# Fitting a helical minibinder to a bacterial sigma factor

The target, a Sigma-70 family RNA polymerase sigma factor: MGRKKAIAQEIPHLRRYARALLRESAEADDLVQDCIERALARLHQWRDRDSPRQWLFTIMHNLHVDEVRKRQRQASSPALTIIDGDPLAEKPRQQLHLEARDVLAALHALPDERREALVLVGVEGLNYRDAAAVLGIPVGTLTSRLARGREQLRAMLDGDGLPAANIRSLKP

The starting binder, 70 residues long: SRERKRRRLIELLDELEIEKDIAIWLYRSRINENNDDDDDDDGDEDAEKEVEKLREYFKRERKKLIAYFQ

Predicted complex (target, then binder):
């Protein structure tokens, strides 16, 4: 069966999706690898003519949600001084809020739910219904998150920094 | 190593593609914000010109990136 080939053909899309979700390249690469491993373990569960891309995005979303919850649980129990969950990623490059003219950095600064919606629709081009299905939310919730995400991105990039002006400052 | 340079190039090309897609989506969302199904063809033409400028900008950046890793 060509299912393994279908998964492999989607790797560039998975890689871009994960990069848009996660600021750290190493975390994005791990997410892609975890997604592929999960998909291969569930290969016989993929039955229909469903789009392999949408199916894989659903797997990736669920893995991402699980990872976020795991981190929140670990962070919300520091009373016993688990001093450092991760020794190294604790100090990201923190000056990015001042330079939110970088489109990718602005995307990463969004709340997770808004970023997820925007990435599926704005980056991967899913229609609203399919994106909502990947995220497991009503279409109205997706639409609201897209509207809020757009508003927040525009505010971070400054209304005068819309494409014509921002183009000149996108690169050093 | 050559392999590591190639991986780095792919990462940067992916990031550039994401930036292009978001910039275009953000710009086109402005048209949707008018929310009239009737007729903003004038707005669509102006938005399409700006989208084309964005595409040309990102094409040039892509070429620079590839050339840098040559």
């Amino acid at each position: 069966m060509g299912r393994k080939k279908a998964i492999a053909q989607e790797i560039p899309h998975l890689r871009r999706y994960a990069r848009a979700l996660l600021r750290e390249s190493a975390e994005a690469d791990d997410l892609v690898q975890d997604c592929i491993e999960r998909a291969l373990a569930r290969l016989h569960q993929w039955r229909d003519r469903d789009s392999p891309r949408q199916w894989l995005f659903t797997i990736m979303h669920n893995l991402h949600v699980d990872e976020v919850r795991k981190r929140q649980r670990q962070a919300s129990s520091p009373a016993l001084t688990i001093i450092d969950g991760d020794p190294l990623a604790e100090k990201p490059r923190q000056q990015l809020h001042l330079e939110a003219r970088d489109v990718l950095a602005a995307l990463h600064a969004l709340p997770d739910e808004r970023r997820e919606a925007l990435v599926l629709v704005g980056v991967e081009g899913l229609n609203y219904r399919d994106a909502a299905a990947v995220l497991g939310i009503p279409v109205g919730t997706l639409t609201s998150r897209l509207a809020r995400g757009r508003e927040q991105l525009r505010a971070m990039l400054d209304g005068d920094g819309l494409p014509a002006a921002n183009i000149r400052s996108l690169k050093p | 190593s050559r392999e590591r340079k190639r991986r780095r190039l792919i990462e940067l090309l992916d990031e550039l593609e994401i930036e292009k897609d978001i910039a275009i989506w953000l710009y086109r969302s402005r048209i949707n914000e008018n929310n009239d199904d009737d007729d903003d063809d004038d707005g669509d033409e102006d938005a399409e010109k700006e989208v084309e400028k964005l595409r040309e900008y990102f094409k040039r950046e892509r070429k620079k990136l590839i050339a840098y890793f040559q």

The target site combines nonpolar residues, including Val103, Leu104, Leu118, Val123 and Leu153, with two groups of arginines: Arg15, Arg16 and Arg19, and Arg150 and Arg154. A loop around Gly159 to Ala164 adjoins it. The binder meets this surface mainly through helix 1.

Every structure and outcome here comes from computer modelling, and none is measured. Each variant is made from the best design so far and compared with it. Swapped residues always belong to the binder, and the residues they touch belong to the target.

## The middle of helix 1 and a position on helix 2

Problem: Ile18 rests against the target's Arg16, Arg19, Ala20 and Val123. What happens on swapping Ile18 to Asn?

Solution: The variant comes out far behind in the prediction, with no reliable binding pose. Isoleucine can cover both nonpolar side chains and the hydrocarbon stems of arginines. A small polar amide probably fills that space poorly and is costly to bury.

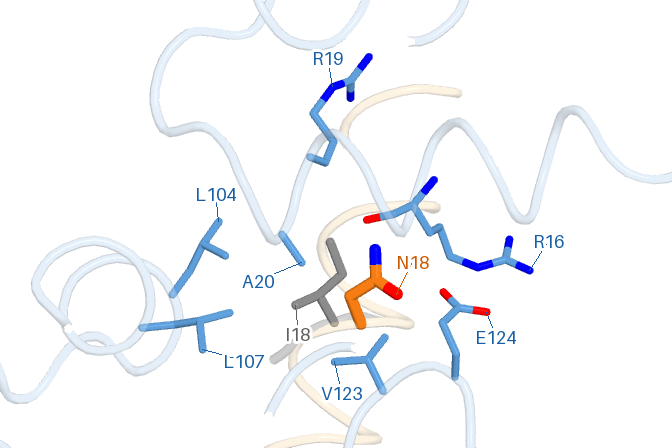
Ile18 to Asn near target Arg16, Arg19, Ala20 and Val123, with the variant laid onto the earlier pose, the old side chain gray, the new one orange and target residues blue. The close-ups each come from a single predicted structure, whose polar contacts are dashed; the description keeps to bonds found in a majority of the models.

Problem: Ala23, in helix 1, has no lasting contact with the target. How does Ala23 to Pro fare?

Solution: It falls far behind, and the model cannot place the binder with confidence. Proline lacks the backbone NH that a helix uses for hydrogen bonding, so it likely distorts the main binding helix.

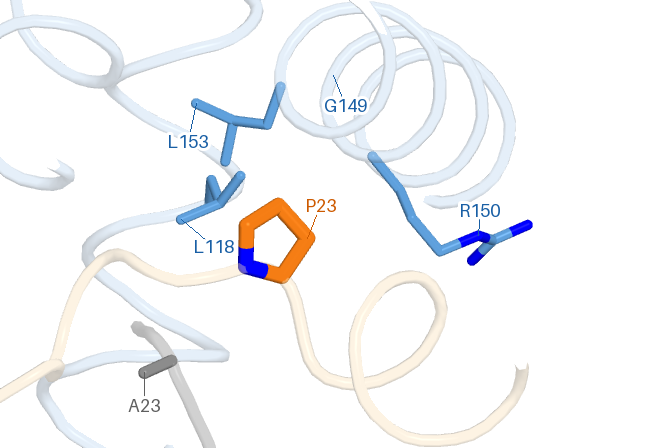
Ala23 to Pro, laid onto the earlier pose, with target Leu118, Arg150 and Leu153.

Problem: Glu61, on helix 2, also makes no steady contact. What does Glu61 to Asp do?

Solution: The prediction puts it far behind, again without a dependable pose. The contacts do not explain this. Aspartate keeps the charge but favors helices less, so a less stable fold is one possibility.

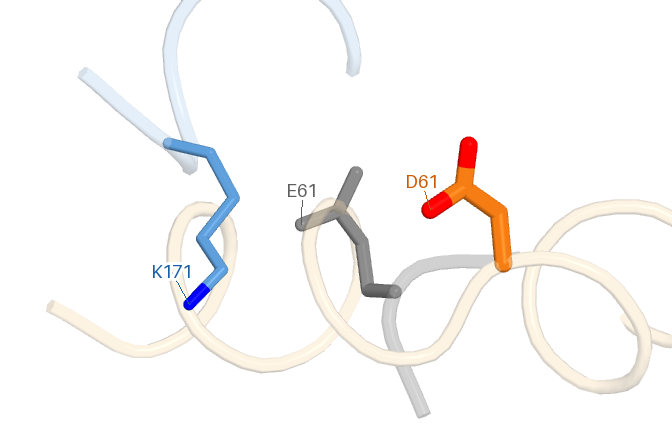
Glu61 to Asp, laid onto the earlier pose, with target Lys171.

Problem: Leu26 lies against the target's Arg150 and Leu153. What follows from Leu26 to Ile, a change of shape alone?

Solution: This variant comes out behind. The binder shifts, and Ile26 keeps Leu153 but loses Arg150, while binder Glu19 gains a hydrogen bond to the backbone of target Arg101. Isoleucine branches closer to the backbone, which may keep it from reaching both partners.

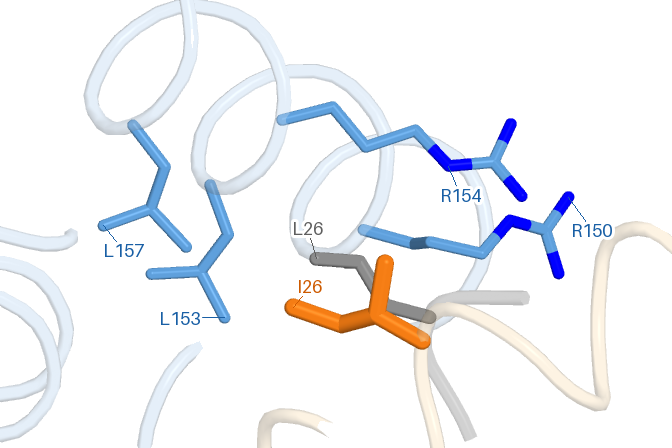
Leu26 to Ile beside target Arg150, Leu153 and Arg154.

Problem: Glu19 touches the target's Val103 and Leu104 and sits near the similarly charged Asp102. Where does Glu19 to Leu land?

Solution: It lands far behind in the prediction, and no trustworthy pose emerges. Removing a repulsion beside nonpolar residues looks favorable on paper, and the contacts leave the loss unexplained.

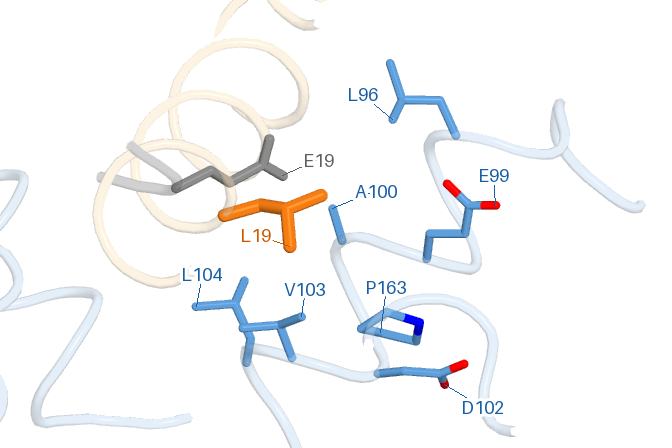
Glu19 to Leu with target Asp102, Val103 and Leu104.

Problem: Ile22 nestles against the target's Val103 and Val123. What is the effect of Ile22 to Arg?

Solution: The variant trails by a wide margin and has no convincing pose. A long, charged side chain is probably hard to accommodate between two valines, where nothing offsets its charge.

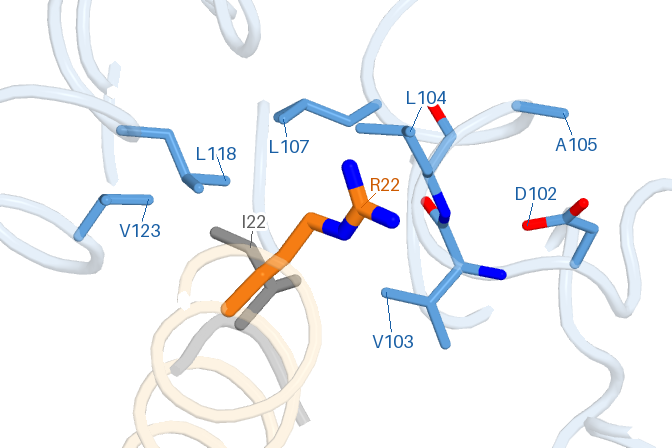
Ile22 to Arg, laid onto the earlier pose, with target Val103, Leu107 and Val123.

## The helix 1 contacts near the arginine groups

Problem: Glu11 sits close to the target's Asp29, another negative charge. How does Glu11 to Gln compare?

Solution: It comes out ahead in the prediction and becomes the best design so far. The pose shifts, Gln11 brushes the target's Ser25 and Asp29, and binder Ile10 now meets target Arg15. Glutamine keeps the size without the charge, so relief of repulsion is the likely reason.

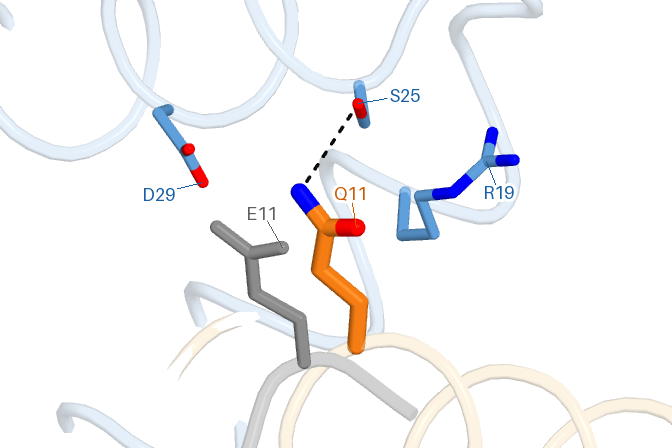
Glu11 to Gln near target Ser25 and Asp29.

Problem: Arg30 leans on the target's Arg154, despite their like charges, and forms a salt bridge with Asp160. What comes of Arg30 to Ile?

Solution: The two designs come out about level, so Arg30 stays. In a shifted pose, Ile30 still touches Arg154, but the salt bridge is gone, as is a hydrogen bond from the backbone of binder Leu26 to Arg154. Shedding the repulsion may offset those losses.

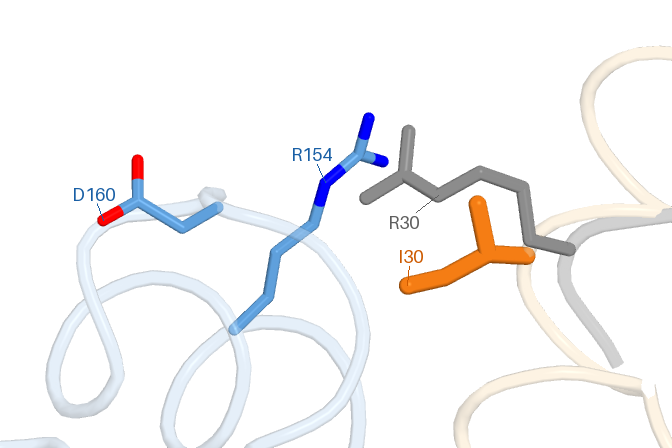
Arg30 to Ile with target Arg154 and Asp160.

Problem: Trp25 lies against the target's Leu118, Gly122, Leu146 and Arg150. What does Trp25 to Tyr bring?

Solution: The prediction places it ahead, and Tyr25 is carried forward with Gln11. The binder shifts, and the ring trades Leu146 for Val121, keeps its other partners and adds a hydrogen bond to Arg150. Tyrosine seems to suit a spot that offers both nonpolar surface and a polar partner.

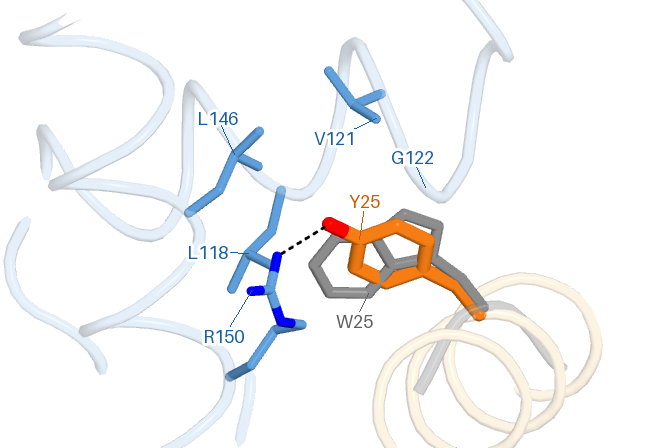
Trp25 to Tyr among target Leu118, Val121, Gly122 and Arg150.

## Helix 2 and the valine patch

Problem: Leu54, on helix 2, touches Leu162 in the target's loop. How does Leu54 to Ile turn out?

Solution: It comes out roughly even and is not kept. Ile54 touches Ala165 instead, so one small nonpolar contact apparently substitutes for another.

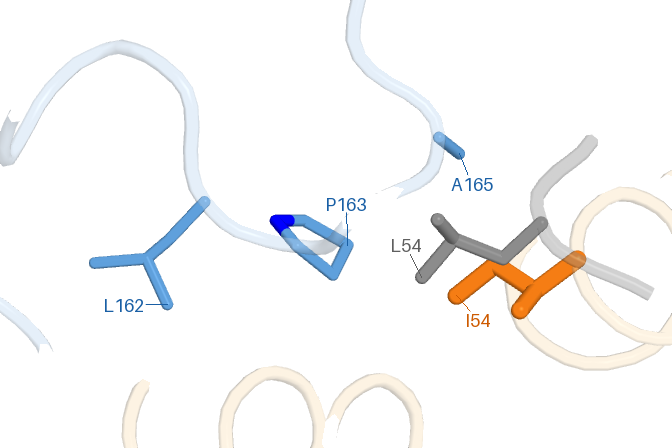
Leu54 to Ile with target Leu162, Pro163 and Ala165.

Problem: Asp21 rests on the target's Val123, while Phe69 has no steady partner. What happens with Asp21 to Asn and Phe69 to Tyr together?

Solution: The pair comes out ahead in the prediction, and both swaps join the best design so far. Asn21 stays on Val123 and adds a hydrogen bond to its backbone, while Tyr69 makes no lasting contact. An amide can donate a hydrogen bond where a carboxylate cannot, which is a plausible explanation, but neither swap is tested alone.

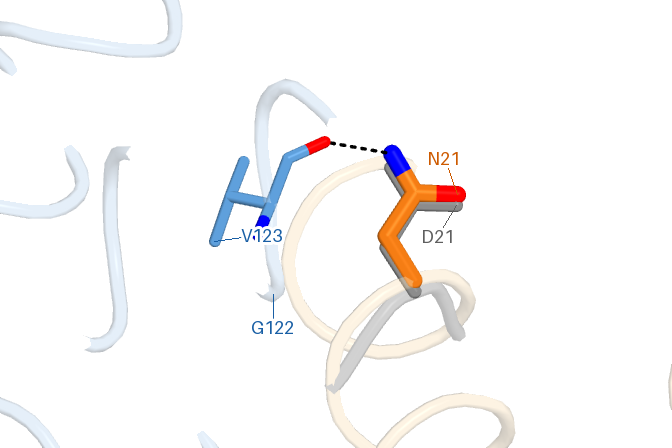
Asp21 to Asn beside target Gly122 and Val123.

Problem: Glu19 now touches the target's Val103, and Tyr57 grazes Ile167. How do Glu19 to Ile and Tyr57 to Phe fare together?

Solution: They finish about level, and neither is kept. Ile19 touches Ala100 and Val103, and Phe57 meets Ile167 and Arg168, but binder Ile22 loses Val103. Given this result, the earlier setback with Leu19 is hard to blame on nonpolar character alone. Shape or the intervening swaps may matter.

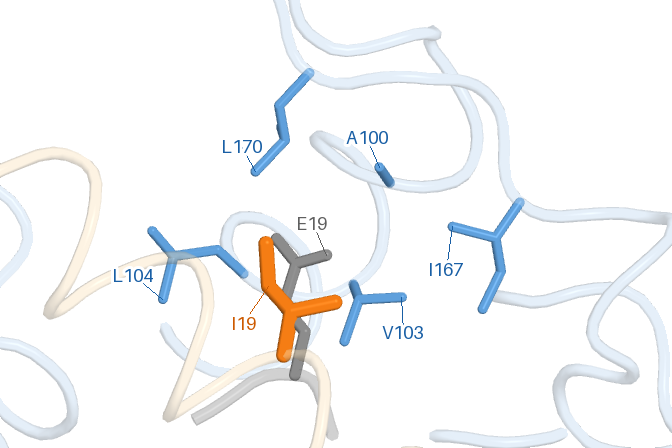
Glu19 to Ile with target Ala100, Val103 and Leu104.

Problem: Ile10 only skims the target's Arg15, and Ala23 skims Gly161. What results from Ile10 to Thr with Ala23 to Leu?

Solution: The predicted standing hardly moves, so neither is adopted. Thr10 settles on Arg15 and Leu23 on Val103. Binder Ile22 trades Val103 for Leu153, binder Leu26 gains Arg154, and binder Ile18 loses Leu104. The packing seems redistributed with no net gain.

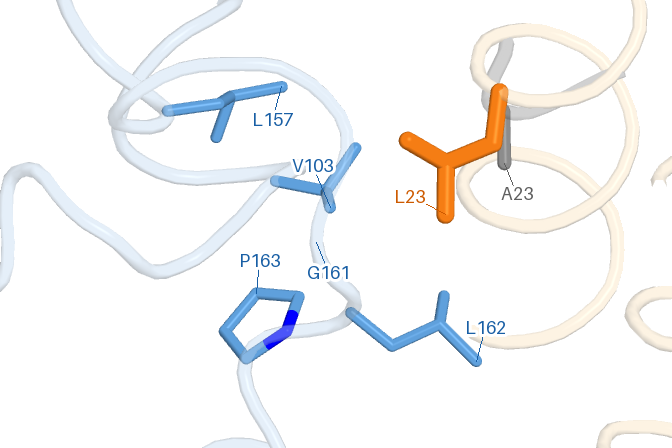
Ala23 to Leu near target Val103, Leu157 and Gly161.

## Around Arg154, the loop and Ile167

Problem: Arg30 still lies against the target's Arg154 and now hydrogen-bonds to the backbone of Gly159. What does Arg30 to Trp do?

Solution: This variant comes out far behind in the prediction. Trp30 spreads over Arg150, Arg154 and Leu157, but the hydrogen bond disappears, the pose shifts and binder Ile22 leaves Val103. Since isoleucine is tolerated here, the likelier cause is the bulky ring displacing the helix.

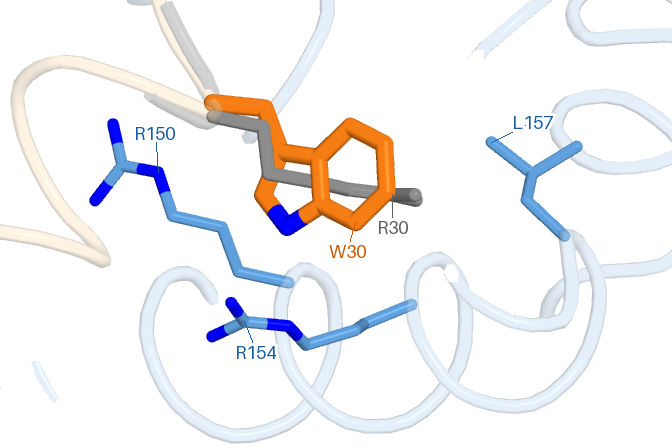
Arg30 to Trp with target Arg150, Arg154 and Leu157, the old binder laid onto the new pose.

Problem: Ala23 and Tyr57 make only glancing contact with the target's Gly161 and Ile167, respectively. What about Ala23 to Leu with Tyr57 to Phe?

Solution: The result is close to a tie, and both are set aside. Leu23 reaches Val103 and Ile167, and Phe57 rests on Ile167. Again binder Ile22 exchanges Val103 for Leu153 and binder Ile18 loses Leu104, suggesting that Leu23 competes with existing packing.

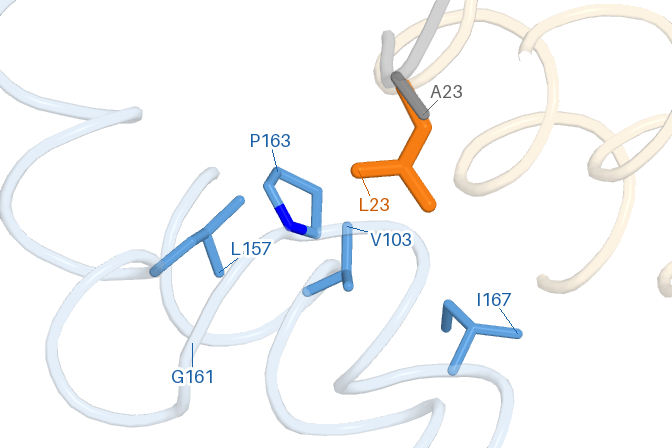
Ala23 to Leu with target Val103, Gly161 and Ile167.

Problem: Tyr57 has just that light touch on the target's Ile167. How does Tyr57 to Phe do alone?

Solution: It comes out neither ahead nor behind, and Tyr57 remains. The pose shifts and Phe57 merely brushes Arg101. The hydroxyl appears to contribute little.

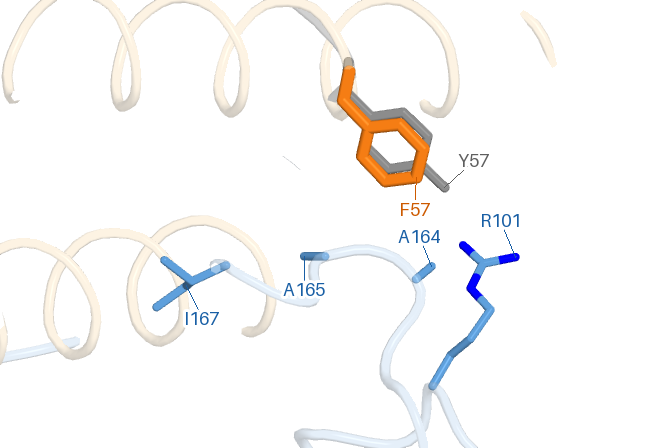
Tyr57 to Phe with target Arg101 and Ile167.

Problem: Arg30 touches the target's Arg154 and bonds to the Gly159 backbone. Where does Arg30 to Lys place?

Solution: The prediction has it about even, so it is not kept. Lys30 retains the Arg154 contact without the hydrogen bond, which suggests that this bond is dispensable.

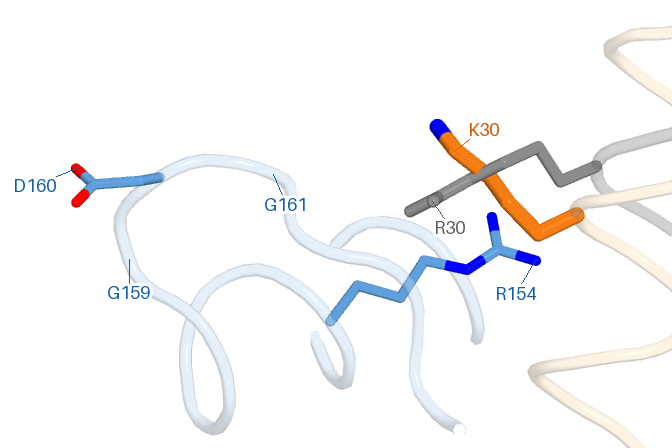
Arg30 to Lys with target Arg154, Gly159 and Asp160.

Problem: Ile24 has no steady partner, and Tyr57 grazes the target's Ile167. What follows from Ile24 to Val with Tyr57 to Phe?

Solution: This variant comes out about level and is not adopted. Val24 likewise has no steady contact, and Phe57 rests on Ile167. Both positions seem peripheral enough to absorb these small changes.

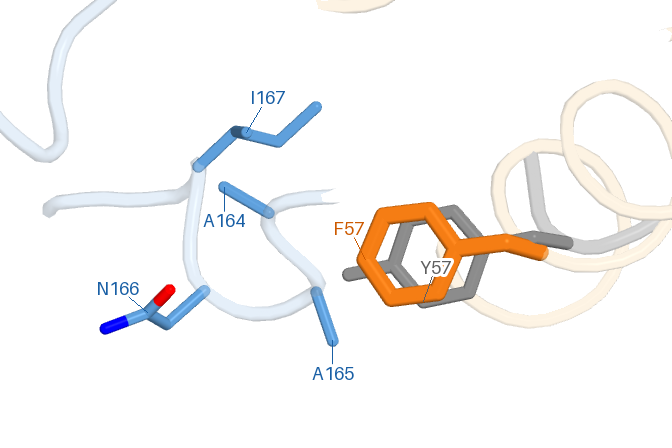
Tyr57 to Phe near target Ala165, Asn166 and Ile167.

## The whole interface

The best design overall carries Glu11 to Gln, Asp21 to Asn, Trp25 to Tyr and Phe69 to Tyr. It comes out far ahead of the start in the prediction, with a confidently modelled interface in which Gln11 hydrogen-bonds to the target's Ser25.

Its sequence: SRERKRRRLIQLLDELEIEKNIAIYLYRSRINENNDDDDDDDGDEDAEKEVEKLREYFKRERKKLIAYYQ

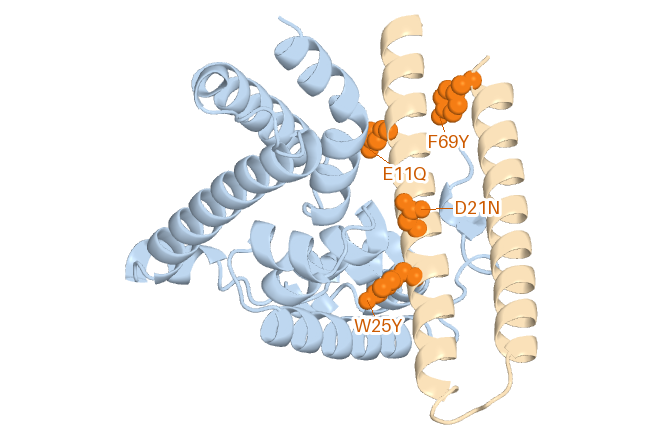
The final complex, with the target pale blue, the binder pale orange and the side chains that differ from the start as orange spheres.

The predictions favor an unbroken helix whose Ile18, Ile22 and Leu26 cover the target's nonpolar surface around Val103, Val123 and Leu153. Beside them, they favor tyrosine at binder position 25, which both packs and bonds to target Arg150, and a neutral amide at position 11, near target Asp29. Asn21 adds a bond to the target's Val123 backbone, though its benefit is not separated from that of Tyr69.

At the ends of the modelled interface, binder Asp14 and Glu15 form salt bridges with the target's Arg15, Arg16 and Arg19, and binder Glu33 pairs with Arg150 and Arg154. No variant tests these acids. Binder positions 30, 54 and 57 accept modest swaps with little predicted change.

The predictions disfavor, in the binder, asparagine at 18, arginine at 22, proline at 23, isoleucine at 26 and tryptophan at 30, as well as leucine at 19 and aspartate at 61 for less clear reasons. Extra contacts at the edge offer no predicted gain here when they come at the expense of the central packing.